Client: The target is a PIN domain-containing protein from unclassified Roseateles: MSTCIVVDSSIWIEHFRRSNPRLLELLKDHRVVTHELLIGELRCGTPPVPRSATLQLLASLLQIESVDVDEVLTVVEERKMYGSGCGLVDMAVLVATLRTPEARLWSKDKKMQRLATLLGIPLMEGEPAPRSVRIAELSAACPTA

The starting minibinder is: KKKKKRKLKRRSAAEVLELMRDAAQEFREYYGDGSDEIDEALEKFSKNVRKNPEEAAQEFLAFMLYLMQQR

Predicted structure:
Amino acid sequence: MSTCIVVDSSIWIEHFRRSNPRLLELLKDHRVVTHELLIGELRCGTPPVPRSATLQLLASLLQIESVDVDEVLTVVEERKMYGSGCGLVDMAVLVATLRTPEARLWSKDKKMQRLATLLGIPLMEGEPAPRSVRIAELSAACPTA
Amino acid sequence: KKKKKRKLKRRSAAEVLELMRDAAQEFREYYGDGSDEIDEALEKFSKNVRKNPEEAAQEFLAFMLYLMQQR
């Protein structure tokens, strides 16, 4: 019943440079999902050695289904996502996440976070917490109207 | 504008086990040791692969990432 977290390449790259215990916890809780284009981005970079083993294990994670590029670009126009500084891979991941029920996005890229919010995609940082924490989070993120 | 339901891409237990074994062997070849920790982890997580291959894959990945941080 737990929600799936789409972990973008910025999180993976940061973890490879400096361990992120939150990512390891999510993996142990079986909440991490990926996308074929995120795996592709990591293949184009320098993942930790041994390279082939690292990439194979990453590719073994559950993947959200890709959305055709034409559909991605249609959403970009309709939702006015252009001009954000995000590239096509980022847009494809966002749209695929939008199409995946109960998925949250985890990214350190402020531009990705901004677009996720525009689309109504919940962020990992906004995940519900104990009652007192949730109240504080809502007050900070959503001013009284 | 109906969209098809999205499915997570799933791998069989056999596929996951093969990936785990290949990764463990490559890890040992790269670091040049026959670390008992890698063999123990492979045995441990292989026992659960048949029940839930997706969970086994994530747990094994978490372990291997942890080991890489120790080296």

Consultant: Every structure here, and every gain, loss or tie, is a computational estimate rather than a measurement.

Client: For the first trial, should I prioritize Leu8 to Ala with Lys9 to Gly?

Consultant: No particular reason; predicted binding is unchanged, so the starting design remains the current lead. These binder loop residues give up packing against target Leu62 and Ile64 and a backbone hydrogen bond to Gln63, suggesting those contacts are dispensable.

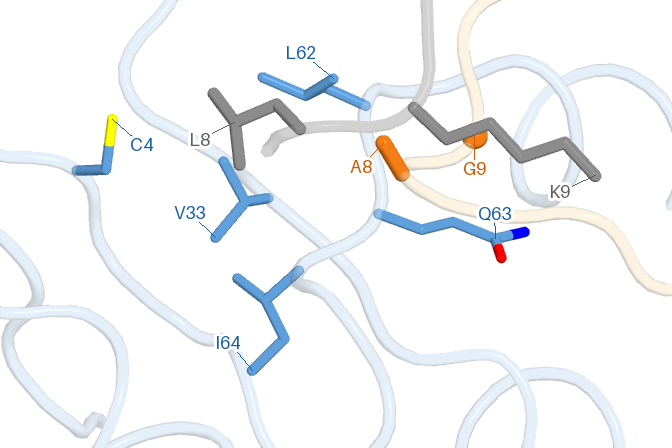
Leu8 to Ala and Lys9 to Gly near target Leu62, Gln63 and Ile64, with old side chains gray, new ones orange and target residues blue. Here and below, any dashes link polar atoms that lie close in one sampled model; only those that persist from model to model count as bonds in the text.

Client: Is a variant with Phe27 to Trp, Tyr30 to Phe and Ala62 to Asp stronger or weaker?

Consultant: Far weaker by prediction, with no reliable bound structure. The original aromatics rest on target Pro50, and Ala62 on target Leu27. Extra bulk or a charge against leucine could be responsible.

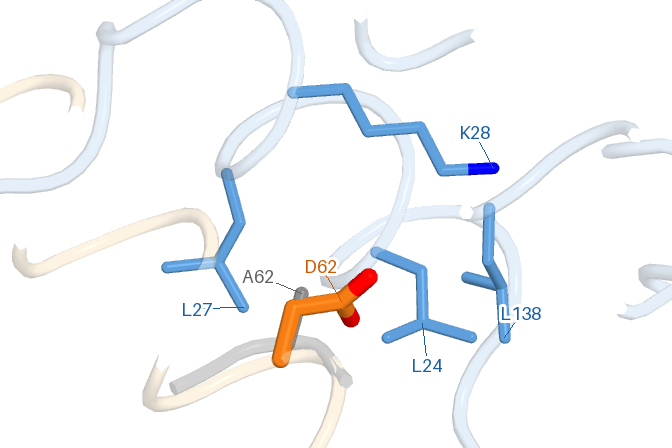
Ala62 to Asp near target Leu24, Leu27 and Lys28.

Client: How would Tyr30 to Glu with Tyr31 to Phe change the interaction?

Consultant: It likely wouldn't, so the current lead stays. Glu30 still lies against target Val49 and Pro50, while Phe31, lacking a hydroxyl, drops the hydrogen bond to Val49's backbone. Neither tyrosine appears essential.

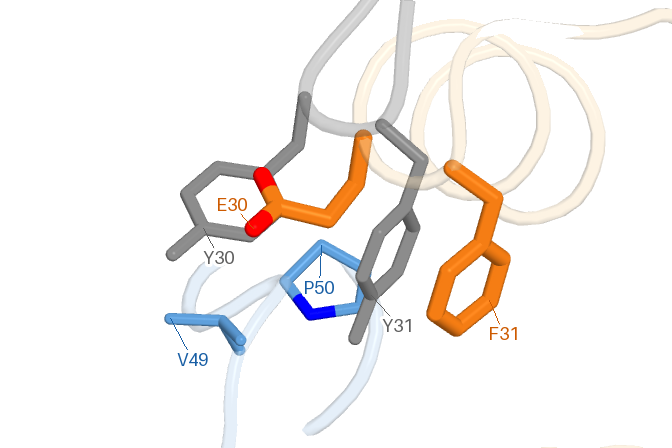
Tyr30 to Glu and Tyr31 to Phe beside target Val49 and Pro50.

Client: What's the verdict on Tyr30 to Phe, Met68 to Gln and Gln69 to Ser?

Consultant: Favorable: predicted binding is stronger, making this the current lead. In helix 4, Met68 only grazes the target, whereas Gln68 packs against Pro48 and hydrogen-bonds to Thr54 and Val49's backbone. That plausibly outweighs Ser69 losing the bond to target His15's backbone, though no mutation is tested alone. Phe30 keeps tyrosine's packing.

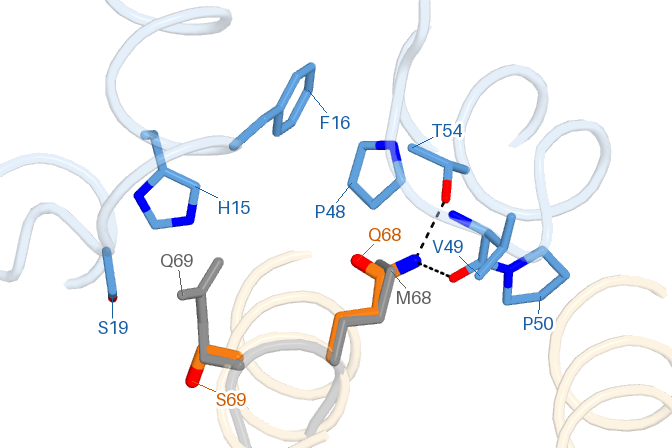
Met68 to Gln and Gln69 to Ser near target His15, Ser19, Pro48, Val49 and Thr54.

Client: Do Lys5 to Arg, Glu54 to Leu and Ala62 to Lys improve complementarity?

Consultant: No, modelled binding worsens sharply, and no convincing complex forms. Lys5 is peripheral and Glu54 lies against target Leu62. This is another setback involving a charge at binder position 62, hinting that target Leu27 prefers a small nonpolar neighbor.

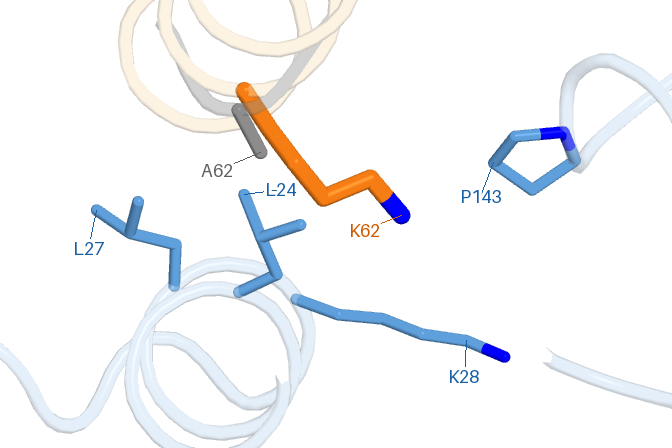
Ala62 to Lys near target Leu24, Leu27 and Lys28.

Client: Is Leu19 to Ile with Ala57 to Gln deleterious?

Consultant: No, the pair is predicted to help and joins the current lead. Ile19, in helix 2, keeps leucine's contacts with target Gln56 and Ser60. Ala57 hardly reaches Ser60, but the longer, polar Gln57 packs against it and forms a hydrogen bond, the likelier source of the gain.

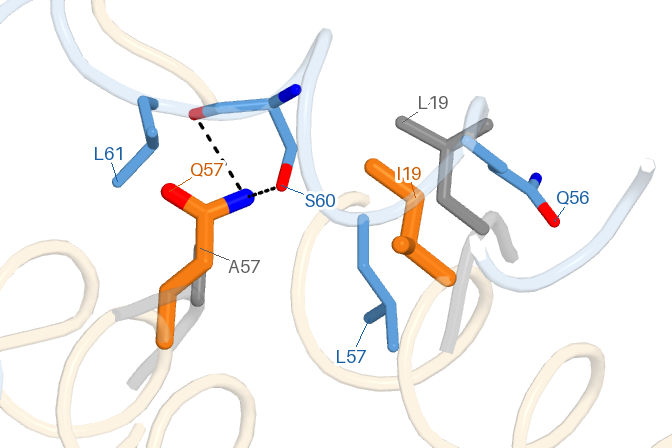
Leu19 to Ile and Ala57 to Gln around target Gln56 and Ser60.

Client: Should I prioritize Lys2 to Glu, Glu26 to Arg and Leu65 to Glu?

Consultant: No; predicted binding falls steeply, leaving no trustworthy pose. Lys2 has no stable contact, but Glu26 hydrogen-bonds to target Ala53's backbone and Leu65 covers target Leu24. Arginine may disrupt that bond, and glutamate sacrifices hydrophobic packing.

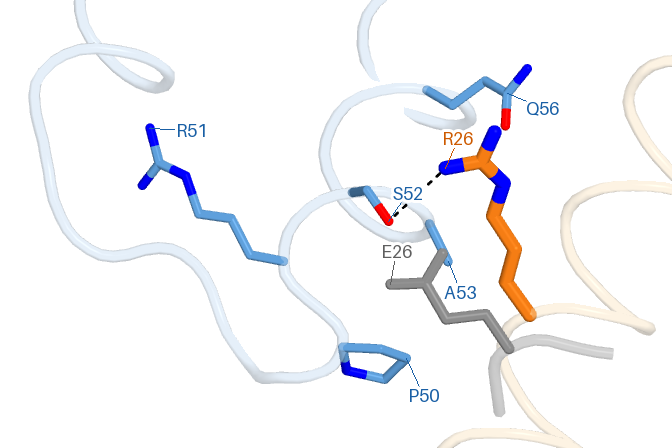
Glu26 to Arg near target Pro50, Ser52 and Ala53.

Client: Is Phe27 to Leu with Glu55 to Asp stronger or weaker than the current lead?

Consultant: Neither; they are predicted to be on par, so we keep the lead. Binder Leu27 retains target Pro50 but loses Ala53, and Asp55 still meets target His30. Both positions seem to tolerate smaller residues of similar chemistry.

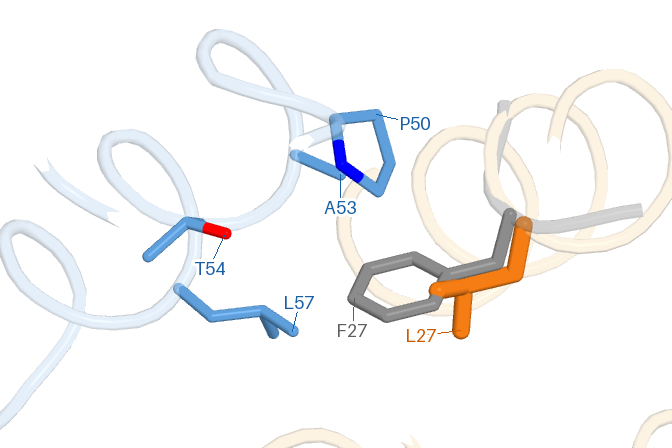
Phe27 to Leu near target Pro50 and Ala53.

Client: How would Arg6 to Val, Lys7 to Glu and Glu55 to Asn change the interaction?

Consultant: They are expected to weaken it greatly, with no dependable docking. Valine cannot keep Arg6's salt bridge to target Glu65, Lys7 has no lasting partner, and Asn55 removes a charge beside target His30. The contacts don't single out a cause.

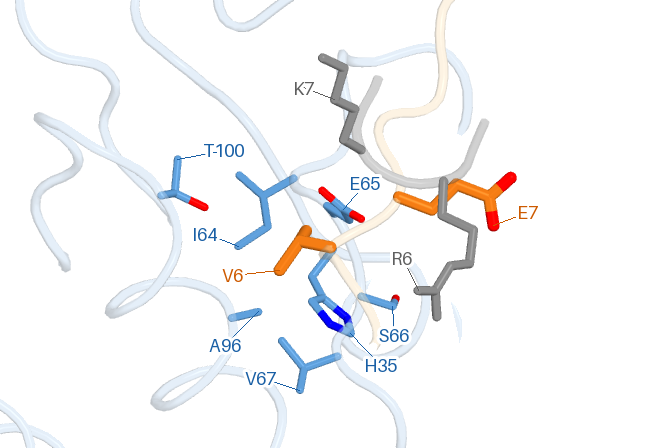
Arg6 to Val and Lys7 to Glu, laid onto the earlier pose, near target Ile64 and Glu65.

Client: What's the verdict on Lys7 to Glu with Glu54 to Val?

Consultant: Indifferent: no real predicted change, and no new lead. Glu7 only brushes target Glu65, and Val54 takes over the packing on target Leu62. Lys7 to Glu therefore seems unlikely to explain the previous trial by itself.

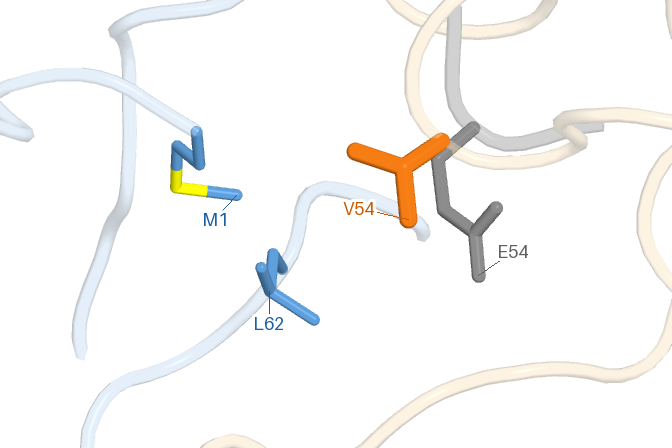
Glu54 to Val beside target Leu62.

Client: Do Lys2 to Arg and Leu61 to Tyr improve complementarity?

Consultant: No, computed binding is much worse, with no credible placement. Lys2 holds nothing steadily, whereas binder Leu61 nestles among target Leu27, Leu57, Leu58 and Leu61. A bulky ring with a hydroxyl probably fits that hydrophobic pocket poorly.

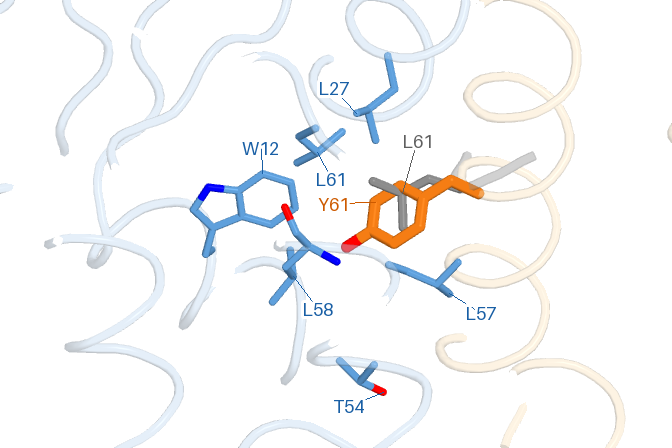
Leu61 to Tyr among target Leu27, Leu57, Leu58 and Leu61.

Client: Is Arg6 to Glu with Glu26 to Gln deleterious?

Consultant: No, it is predicted to be neutral, and the current lead stands. The salt bridge to target Glu65 disappears, apparently at little cost. Gln26 lets go of target Pro50 but keeps the hydrogen bond to Ala53's backbone, suggesting that bond matters more than the charge.

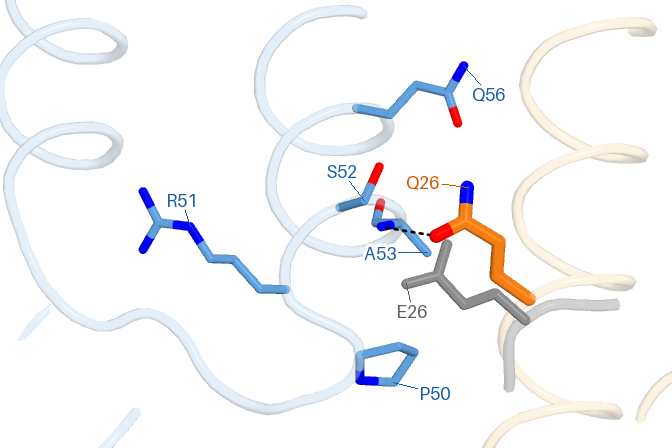
Glu26 to Gln near target Pro50, Ser52 and Ala53.

Client: Should I prioritize Lys7 to Leu, Leu61 to Ile and Gln68 to Glu?

Consultant: No, deprioritize them; predicted binding drops substantially. Position 7 stays disengaged, while the differently branched Ile61 loses target Leu58. Glu68 keeps the bond to target Thr54 but loses Pro48 and the bond to Val49's backbone, perhaps because it lacks glutamine's amide donor. Either interface mutation could be costly.

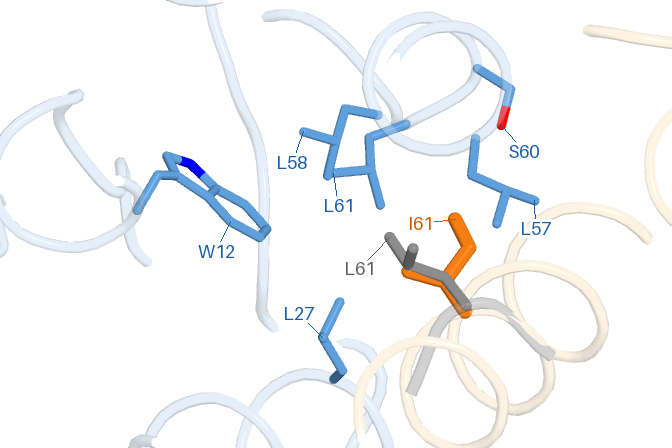
Leu61 to Ile near target Leu27, Leu57, Leu58 and Leu61.

Client: Is Gln58 to Val with Leu61 to Met stronger or weaker?

Consultant: Much weaker in the prediction, which finds no secure binding mode. Gln58 packs among target Leu27, His30, Val32 and Leu61 and hydrogen-bonds to Val32's backbone, which valine's side chain cannot do. Methionine may also fill the leucine pocket less snugly.

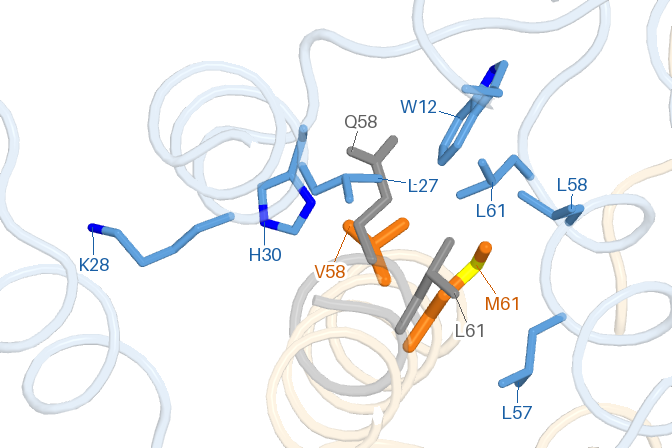
Gln58 to Val and Leu61 to Met near target Leu27, His30, Leu57 and Leu61.

Client: How would Lys2 to Asn, Arg6 to Glu and Arg10 to Lys change the interaction?

Consultant: They likely wouldn't, so none is carried forward. Positions 2 and 10 have no persistent contact before or after, and the salt bridge to target Glu65 again looks expendable.

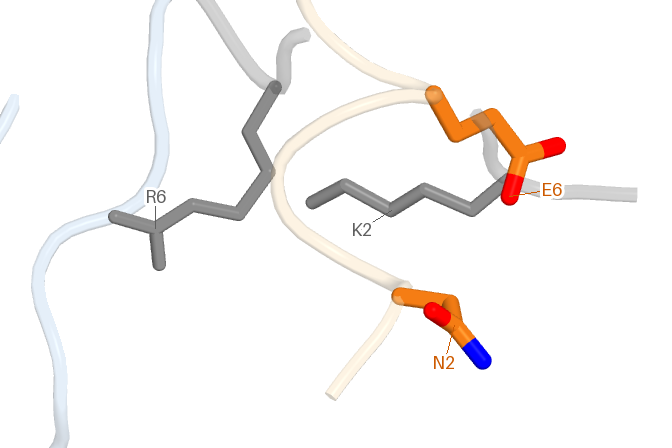
Arg6 to Glu and Lys2 to Asn, with the old binder laid onto the new pose and no target residue close enough to draw.

Client: What's the verdict on Tyr31 to Phe, Glu59 to Asp and Tyr66 to Glu?

Consultant: Favorable: computed binding strengthens, giving a new current lead. Tyr66 only skims target Leu24, whereas Glu66 packs against it and forms a salt bridge with target Lys28. Asp59 preserves the hydrogen bond to target His30, and Phe31 trades its bond to target Val49 for packing on Pro50. The new charge pair is a plausible contributor, though not isolated.

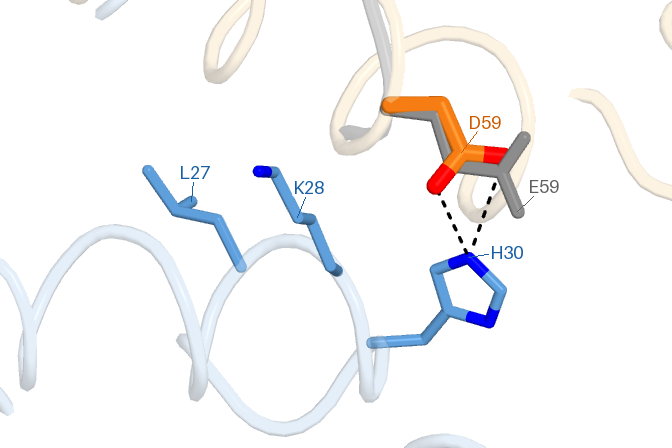
Glu59 to Asp near target Leu27, Lys28 and His30.

Client: Do Lys3 to Phe and Arg10 to Leu improve complementarity?

Consultant: No, predicted binding is unchanged, as is the lead. Phe3 finds no stable partner, and Leu10 loosens the contact Arg10 now makes with target Leu62. The pose shifts, adding hydrogen bonds to the backbone of target Ser60 and Glu65 without net benefit.

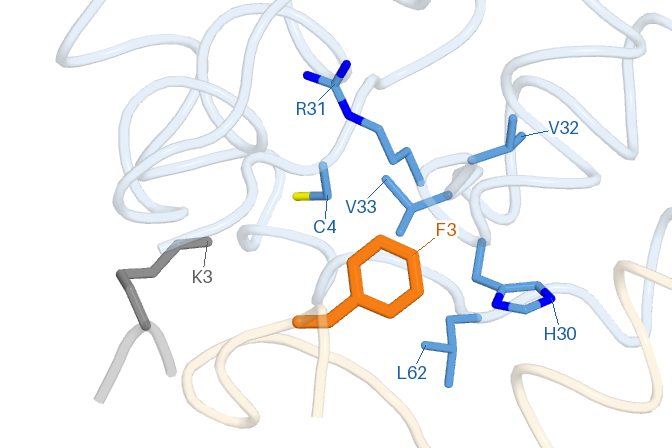
Lys3 to Phe, with the old binder laid onto the new pose, near target His30, Arg31 and Val32.

Client: Is Leu8 to Lys with Val16 to Met deleterious?

Consultant: No, it is predicted to be advantageous and becomes the current lead. Lys8 abandons leucine's packing on target Gln63, and Met16, in helix 2, just reaches target Ser60, where valine has no steady contact. These contacts don't explain the gain.

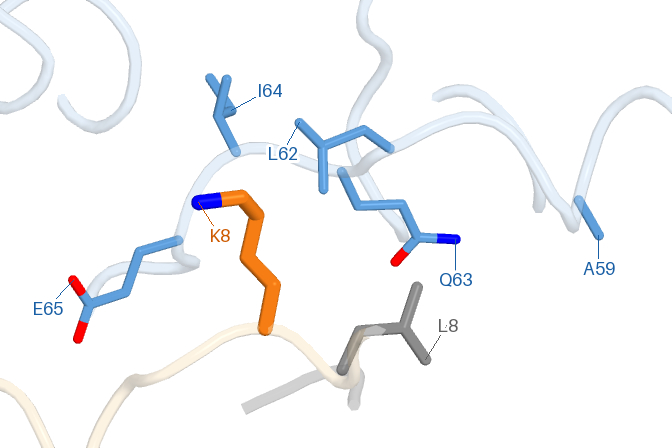
Leu8 to Lys near target Leu62, Gln63 and Ile64.

Client: Which design is best overall?

Consultant: That last one, which has a confidently modelled interface and is predicted to bind far better than the start: KKKKKRKKKRRSAAEMLEIMRDAAQEFREFFGDGSDEIDEALEKFSKNVRKNPEEAQQDFLAFMLELQSQR

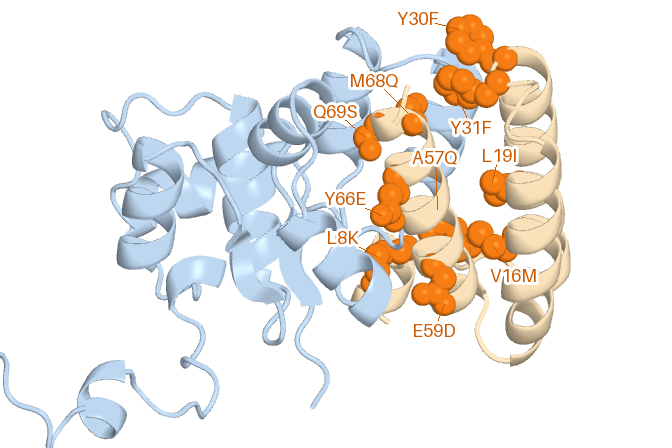
The final complex, with the target pale blue, the binder pale orange and side chains that differ from the start as orange spheres.

Client: So what does this target want from a binder?

Consultant: The predictions favor a hydrophobic center with polar contacts around it. On binder helix 4, keep Leu61 in the leucine pocket, Phe60 and Met64 on target Leu57, small Ala62 on Leu27, and Leu65 on Leu24. Around them, glutamines at 57, 58 and 68 hydrogen-bond to target Ser60, Val32 and Thr54 respectively, while acidic residues at 59 and 66 meet target His30 and Lys28.

On helix 2 and the following loop, they favor Glu or Gln at 26 for target Ala53's backbone, and nonpolar residues at 27 and 31 against Pro50. Position 30 and much of the N-terminal region look more permissive.

Avoid replacing Leu61 or Gln58, putting charges at 62, 65 or 68, or placing arginine at 26. Each caution is an inference, because those mutations always come in combination with others.